Target: DUF7424 domain-containing protein from Paraphotobacterium marinum

Target sequence: MINCFLCLIIALLTGCKTEAEIPVRFSDFNAKSTHKIQGKLIVEIPACKDYNSDMPSDSLFKIKQKLPYVFNGAKFENCFEKNFSSYALFSFPVSIVKSKTNLNMTQDTINISFDKNKSGFKSLSVFIPDKLRSSINKMIKSEIFIKKSDLKITLALDPEGKKGSFQILGGYLNNKPVQFGIFNNNGEKFKVTIPSYGIDLLLSGDYKYIAMYNAKF

Starting binder sequence: DLEEIKKEVDEVLSSKNKDDATQFLFEKLKILIDYAEKTKDPKKHKEAGLTILKIQKFLVENFSAN

The two are predicted to dock like this:
């Protein structure tokens, strides 16, 4: 009797993609206090449905059980197929962190901050605190649903009509690679994707990834 | 290759003459990003990322401070 062990190994070896997409409005940066927003976590799995029926697949059942223990508060929303691939969609909480926040309250979420300092340096930063980082690294080590090389984090930014400028020094703007440059925004929505070296920094220790530099909005 | 690039970056960042540094640092940044995207060695991936951050901080401070 052949079990599904071989299919699971193939899925782990073929680089199952996992993408977090976090919609952030510029009004979230101007809020007076730390608060939570909802992101989307999209996990590629071998199949949504069992081979012989319309019942949920084994891979879907497993990810629905495991993911909320990694991303506390994650909730399954849907499983769908696109371009011959299957995806499990979850919502999950993300923290918009303000200065002087007790970070013990945000240890189980991705943290996003927009900081101004006295030197005039303005940045949009992403941080994965130790509790969440440990849980993600445990799942990656098991190689069941997440591989480090296939993990992506995308900030879907909504300036809400405000014009501005910023720098990206390596990464992706609207899915296009960027090496260096000053970018002007006329108030439309845009996406910043963290490059693989940024993901490595986020998962390897107490490092922030600075997604936007010298931002003026 | 990575160790040599790190050494070259450190020498440029410590030099007194920064007028020609920007083009050199942009070229090394391109090489380092490509290296970081392709390497499978976790230690080298992190080292490349830290070097990229060092270059980025220098460029932001010296390019945008004026």
């Amino acid at each position: 009797m052949i079990n599904c062990f071989l299919c699971l190994i193939i899925a782990l070896l073929t680089g199952c993609k996992t993408e977090a997409e976090i919609p952030v409005r510029f009004s979230d940066f101007n809020a007076k206090s730390t608060h939570k927003i909802q992101g989307k976590l999209i996990v590629e799995i071998p199949a949504c449905k069992d081979y012989n029926s319309d019942m949920p697949s084994d891979s879907l059942f497993k990810i629905k059980q495991k993911l909320p223990y990694v991303f506390n508060g994650a909730k399954f929303e849907n499983c769908f197929e696109k371009n011959f691939s299957s995806y499990a969609l979850f919502s999950f909480p993300v923290s918009i962190v303000k200065s002087k926040t007790n970070l013990n309250m945000t240890q189980d979420t991705i943290n996003i901050s927009f900081d101004k300092n006295k030197s005039g340096f303005k940045s949009l930063s992403v941080f994965i605190p130790d509790k969440l980082r440990s849980s993600i690294n445990k799942m990656i080590k098991s190689e069941i649903f997440i591989k480090k090389s296939d993990l992506k984090i995308t900030l879907a930014l909504d300036p809400e009509g405000k014009k501005g400028s910023f720098q990206i020094l390596g990464g992706y703007l609207n899915n296009k690679p960027v090496q260096f440059g000053i970018f002007n925004n006329n108030g439309e929505k845009f996406k910043v994707t963290i490059p693989s070296y940024g993901i490595d920094l986020l998962l390897s220790g107490d490092y922030k990834y600075i997604a936007m530099y010298n931002a003026k909005f | 290759d990575l160790e040599e690039i790190k050494k070259e970056v450190d020498e440029v960042l410590s030099s007194k003459n920064k007028d020609d540094a920007t083009q050199f640092l942009f070229e090394k940044l391109k090489i380092l990003i490509d290296y970081a995207e392709k390497t499978k060695d976790p230690k080298k991936h992190k080292e490349a990322g830290l070097t990229i951050l060092k270059i980025q901080k220098f460029l932001v401070e010296n390019f945008s401070a004026n």

All structures and binding effects here are predicted by computation, not measured in a laboratory.

## Mutant 1: F26->D

Q: Binder F26 sits in helix 2, with uncertain contacts because the starting design has no reliable pose. What is the expected binding outcome of F26->D?

A: Probably unchanged binding, so the starting design remains the parent. D26 lies against target F180, but a carboxylate likely offers that ring little.

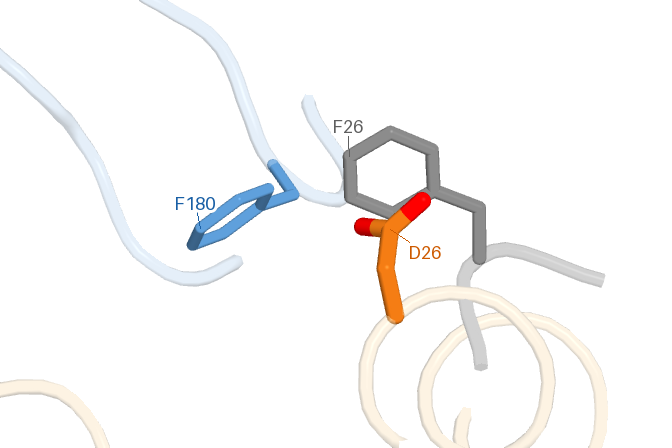
F26->D beside target F180, with the old side chain gray, the new one orange and target residues blue. These views use one predicted model apiece and draw its polar contacts as dashes; the text counts only contacts that most of the models share.

## Mutant 2: L53->H

Q: Binder L53, in helix 3, also has no dependable contacts. What is the call on L53->H: keep, cut or indifferent?

A: Keep; predicted binding improves greatly, and this becomes the parent. H53 nestles against target L201, D206 and Y209 and hydrogen-bonds to the Y207 backbone. A ring that can both pack and hydrogen-bond probably anchors the helix as leucine cannot.

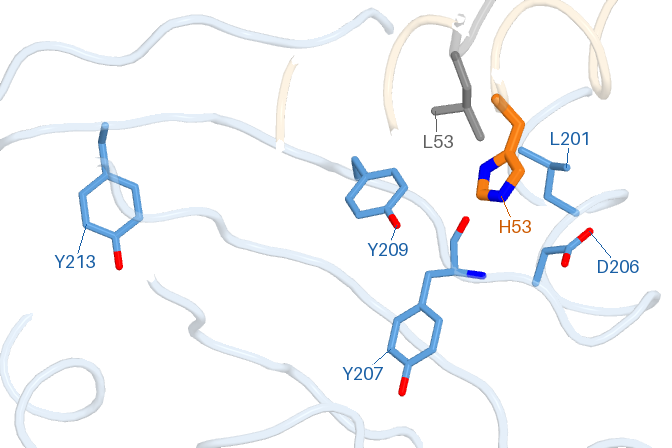
L53->H near target L201, D206, Y207 and Y209.

## Mutant 3: H53->R

Q: Binder H53 touches target L201, D206 and Y209 and bonds to the Y207 backbone. Is H53->R worth pursuing?

A: No, it is predicted to bind far worse. R53 rests only against target Y207, the pose shifts, and helix 2 loses contacts with target F180 and Y197. Arginine is probably too long for the site histidine fills.

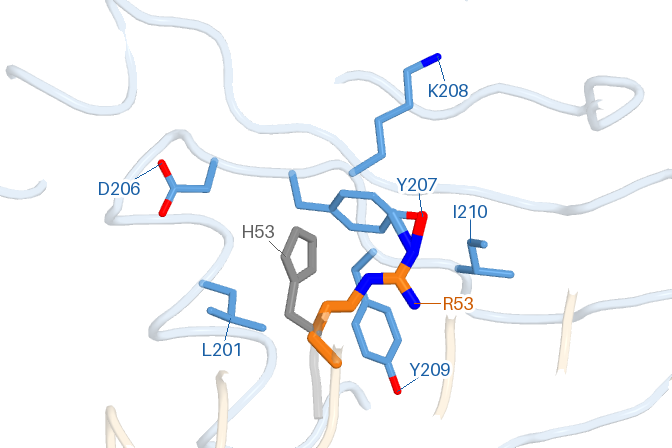
H53->R near target L201, D206, Y207 and Y209.

## Mutant 4: V60->M

Q: Binder V60, in helix 3, contacts target S123, Y209 and M212, and its backbone hydrogen-bonds to target N117. Does V60->M help or hurt?

A: It hurts predicted binding. M60 trades those contacts for target I210, the binder moves, and H53 loses its hydrogen bond. The longer side chain seems not to fit valine's space.

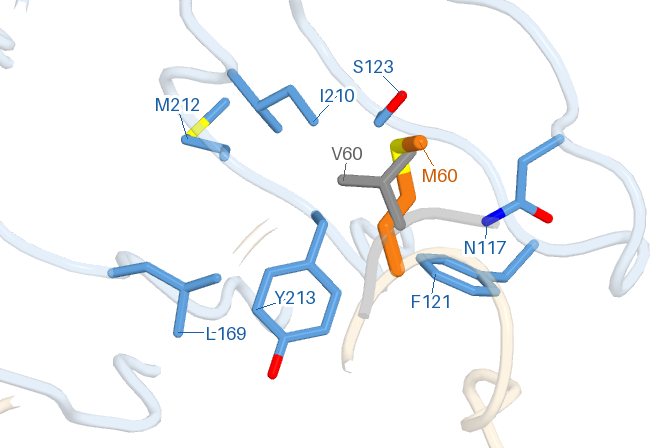
V60->M near target N117, S123, I210 and M212.

## Mutant 5: Q56->Y and L59->F

Q: In binder helix 3, Q56 touches target L169 and Y209 and hydrogen-bonds to the L169 backbone, while L59 touches target M212. Might Q56->Y with L59->F bind more poorly?

A: Yes, much poorer binding is expected. Y56 keeps glutamine's contacts and adds target I210, while F59 moves to target L169 and Y213. The pose shifts and binder H53 loses its hydrogen bond. Added bulk may displace the helix, though neither mutation can be singled out.

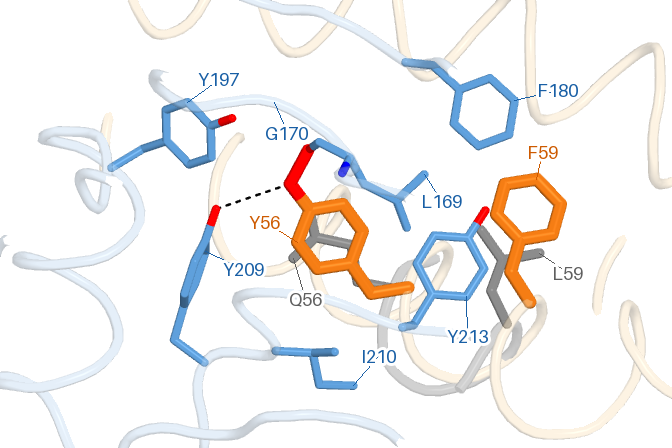
Q56->Y and L59->F near target L169, Y209, I210 and Y213.

## Mutant 6: K30->N and I33->M

Q: In binder helix 2, K30 grazes target Q179 and F180, and I33 rests on target Q179 and Y197. What outcome is expected from K30->N with I33->M?

A: Probably diminished binding. N30 contacts target Q179 and hydrogen-bonds to the F180 backbone, but M33 leaves its partners for target G170. Binder L29 and A36 lose target F180 and Y197, respectively. Lost aromatic packing may outweigh the new bond, with either mutation possibly responsible.

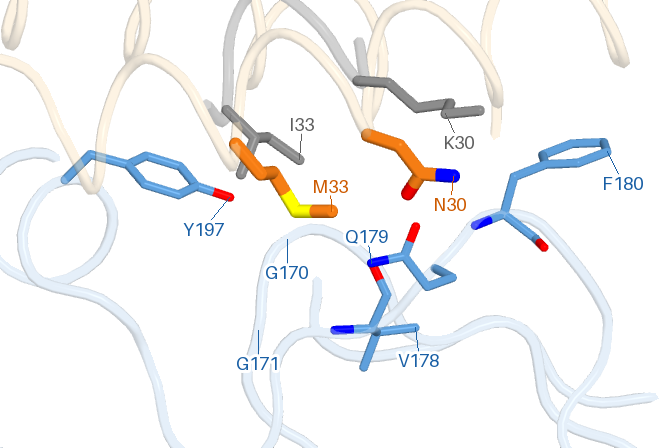
K30->N and I33->M near target G170, Q179, F180 and Y197.

## Mutant 7: Q56->V and V60->I

Q: Binder Q56 engages target L169 and Y209, and binder V60 meets target N117, S123, Y209 and M212. Keep, cut or indifferent on Q56->V with V60->I?

A: Cut; predicted binding worsens. V56 touches target L169 and I210 with no hydrogen bond. I60 keeps the backbone bond to target N117 but now meets I210 and Y213. The pose shifts and binder H53 loses its hydrogen bond, perhaps through lost polarity at 56, extra bulk at 60, or both.

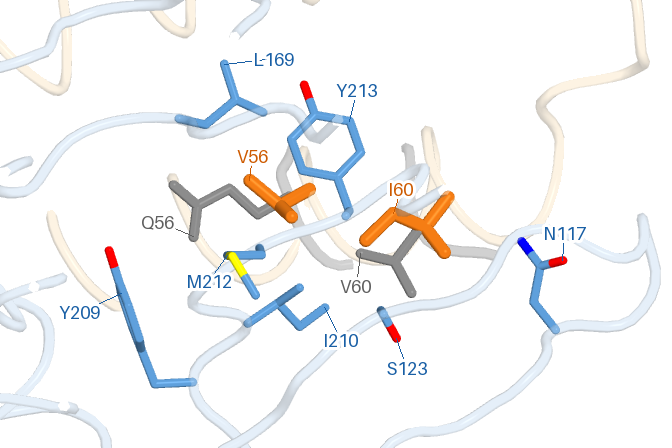
Q56->V and V60->I near target N117, L169, I210 and Y213.

## Mutant 8: K30->R and F63->N

Q: Binder K30 skims target Q179 and F180. Binder F63, in the tail after helix 3, lies against target F121 and M212, its backbone bonded to N117. Is K30->R with F63->N worth pursuing?

A: No, it is predicted to bind worse. R30 contacts target Q179, while N63 touches target S119 and F121 but loses M212 and the N117 bond. Binder V60 and A65 also lose contacts. Removing the aromatic ring plausibly loosens the tail, although the pairing prevents firm blame.

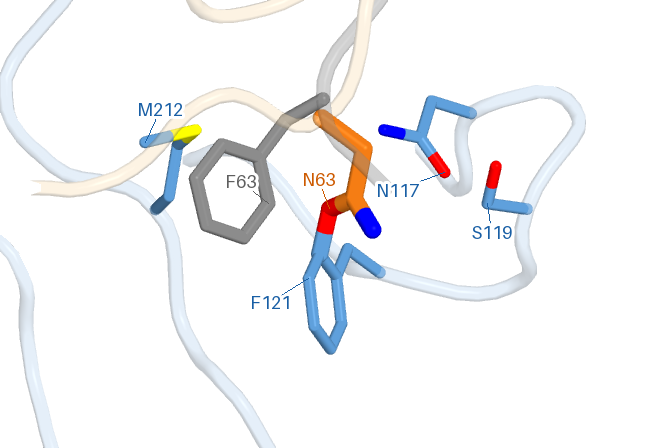
F63->N near target N117, S119, F121 and M212.

## Mutant 9: H45->K

Q: Binder H45, in helix 3, hydrogen-bonds to target S196 and D200 and leans on S196 and Y197. Does H45->K help or hurt?

A: Neither, by prediction, and the parent stays. K45 keeps the bond to target S196 and forms a salt bridge with D200, which may offset its lost packing.

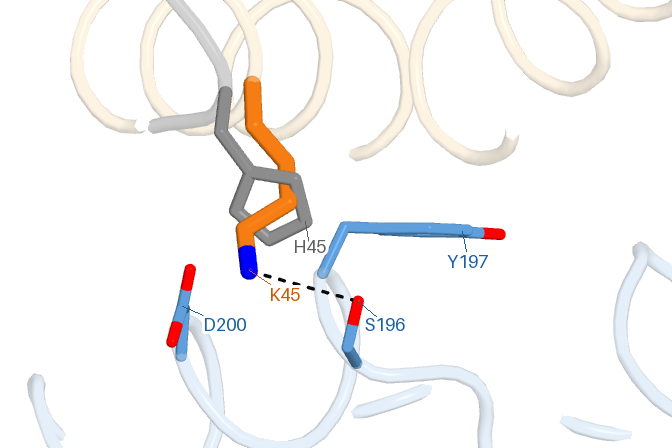
H45->K near target S196, Y197 and D200.

## Mutant 10: F26->I

Q: In the current parent, binder F26 rests against target F180. Might F26->I bind more poorly?

A: No; it is expected to bind far better and becomes the parent. I26 still meets target F180, binder L59 now joins it, and binder K30 gains packing and a backbone hydrogen bond with target Q179. A smaller hydrophobic side chain may let the helices settle closer. Aspartate is also smaller, but it is charged and was tried without H53.

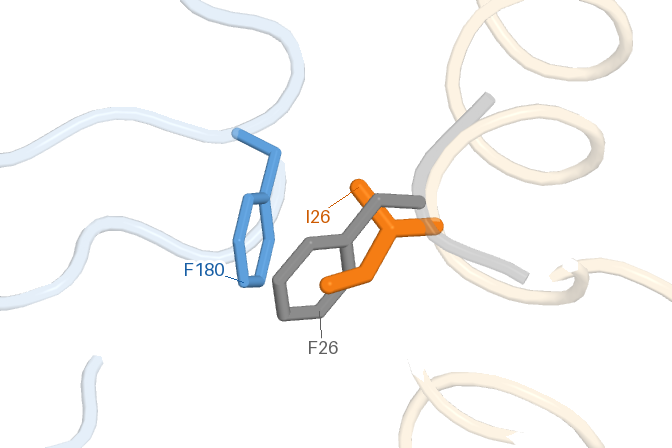
F26->I beside target F180.

## Mutant 11: V60->G

Q: Binder V60 still sits against target S123, Y209 and M212, its backbone bonded to N117. What is the expected outcome of V60->G?

A: Probably much diminished binding. G60 retains only the backbone bond, and binder H53 loses its hydrogen bond. Glycine likely leaves a gap and weakens the helix. Together with methionine's result, this suggests a site sized for valine.

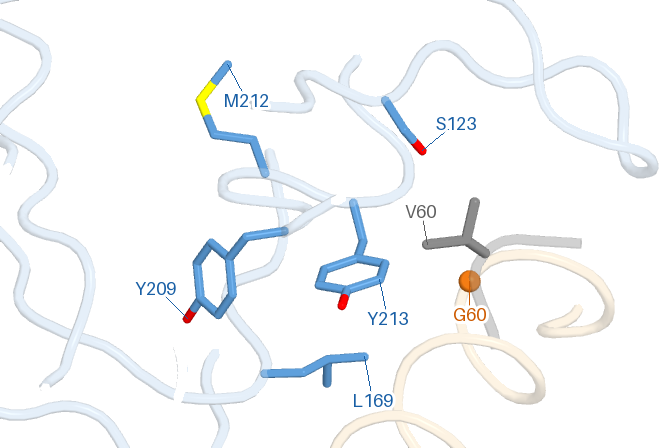
V60->G near target S123, Y209 and M212.

## Mutant 12: G49->A

Q: Binder G49, in helix 3, hardly reaches target Y197 and L201. Keep, cut or indifferent on G49->A?

A: Indifferent; predicted binding is flat, and the parent stays. The new methyl meets both residues, and binder H45 gains packing against target D200, but these additions seem too small to matter.

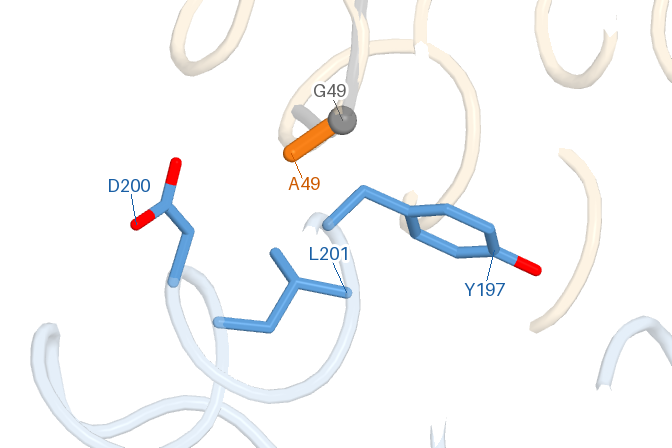
G49->A near target Y197, D200 and L201.

## Mutant 13: G49->A and Q56->E

Q: Binder G49 brushes target Y197 and L201, while binder Q56 contacts target L169 and Y209 and bonds to the L169 backbone. Is G49->A with Q56->E worth pursuing?

A: Yes, it is predicted to bind better, and both mutations enter the parent. A49 packs as it did alone. E56 leaves target L169, keeps Y209, hydrogen-bonds to Y197 and forms a salt bridge with K208. Since G49->A alone changes little, glutamate probably drives the gain, though it is tested only alongside A49.

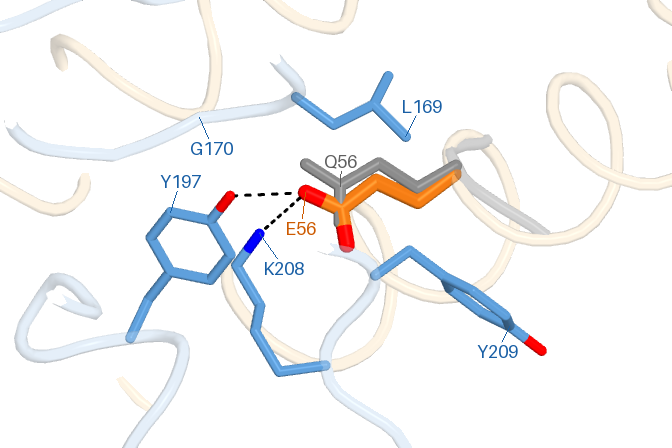
Q56->E near target L169, Y197, K208 and Y209.

## Mutant 14: D19->M

Q: Binder D19 lies in a loop and makes no lasting target contact. Does D19->M help or hurt?

A: Neither is predicted, so the parent stays. Binder H45 gains a hydrogen bond to the target Y197 backbone, but M19 itself remains clear of the target, which likely explains the indifference.

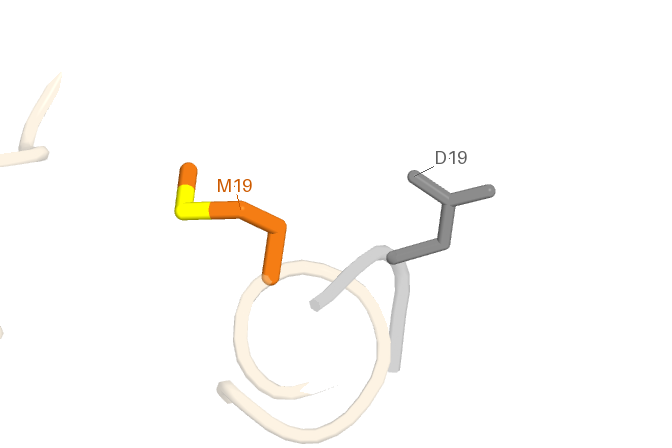
D19->M, with no target residue close enough to draw.

## Mutant 15: E56->N

Q: Binder E56 pairs with target K208, hydrogen-bonds to Y197 and touches Y209. Might E56->N bind more poorly?

A: Yes, poorer binding is expected. N56 gives up these contacts for a hydrogen bond to the target L169 backbone. Shorter and uncharged, it cannot form the salt bridge, which supports a role for glutamate's reach and charge.

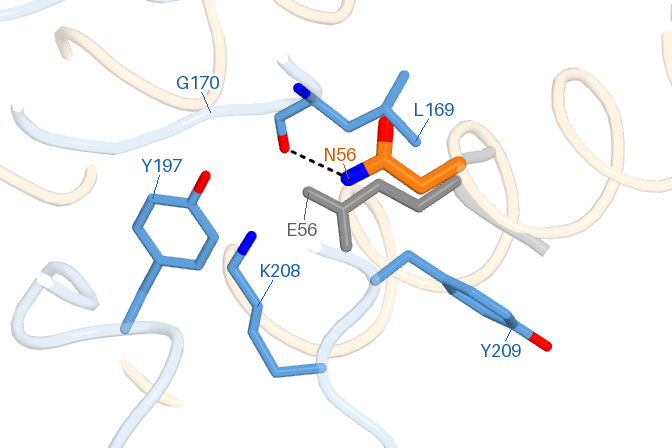
E56->N near target L169, Y197, K208 and Y209.

## Mutant 16: H45->K

Q: Binder H45 now touches target S196, Y197 and D200, hydrogen-bonding to S196 and D200. What outcome is expected from H45->K in this parent?

A: Probably unchanged binding, so histidine stays. K45 bonds to target S196, touches Y197 and forms a salt bridge with D200, while binder E56 loses its bond to target Y197. Either hydrogen-bond donor seems to suit this polar site.

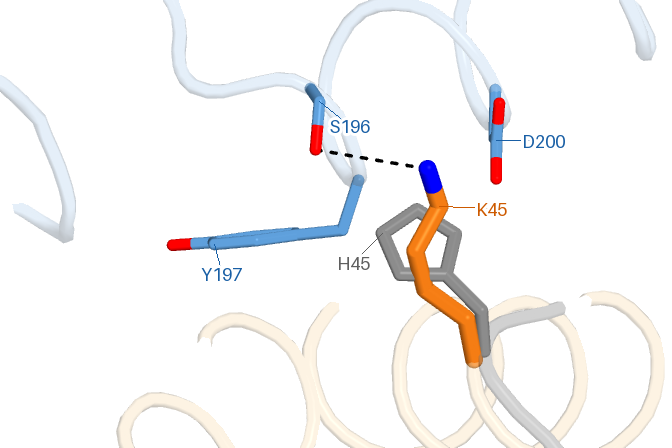
H45->K near target S196, Y197 and D200.

## What the target wants

The best design carries F26->I, G49->A, L53->H and Q56->E. It has a confidently modelled interface and is predicted to bind far better than the start.

Final binder sequence: DLEEIKKEVDEVLSSKNKDDATQFLIEKLKILIDYAEKTKDPKKHKEAALTIHKIEKFLVENFSAN

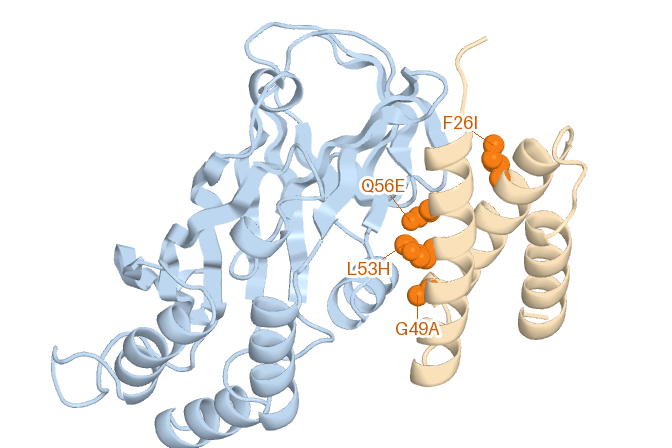
The final complex, with the target pale blue, the binder pale orange and side chains that differ from the start as orange spheres.

On binder helix 3, the predictions favor histidine at 53 to bond with the target Y207 backbone, glutamate at 56 for target K208 and Y197, and valine at 60 against target S123, Y209 and M212. Binder position 45 accepts histidine or lysine beside target S196 and D200, and position 49 accepts glycine or alanine.

On binder helix 2, they favor isoleucine at 26 against target F180. Binder I33, on target Q179 and Y197, and F63, on target F121 and M212, look worth keeping, though each is changed only in a double mutant.

The predictions argue against arginine at binder position 53, asparagine at 56, methionine or glycine at 60, and paired aromatics at 56 and 59. New contacts appear to be a poor trade when the binder shifts and H53 loses its hydrogen bond.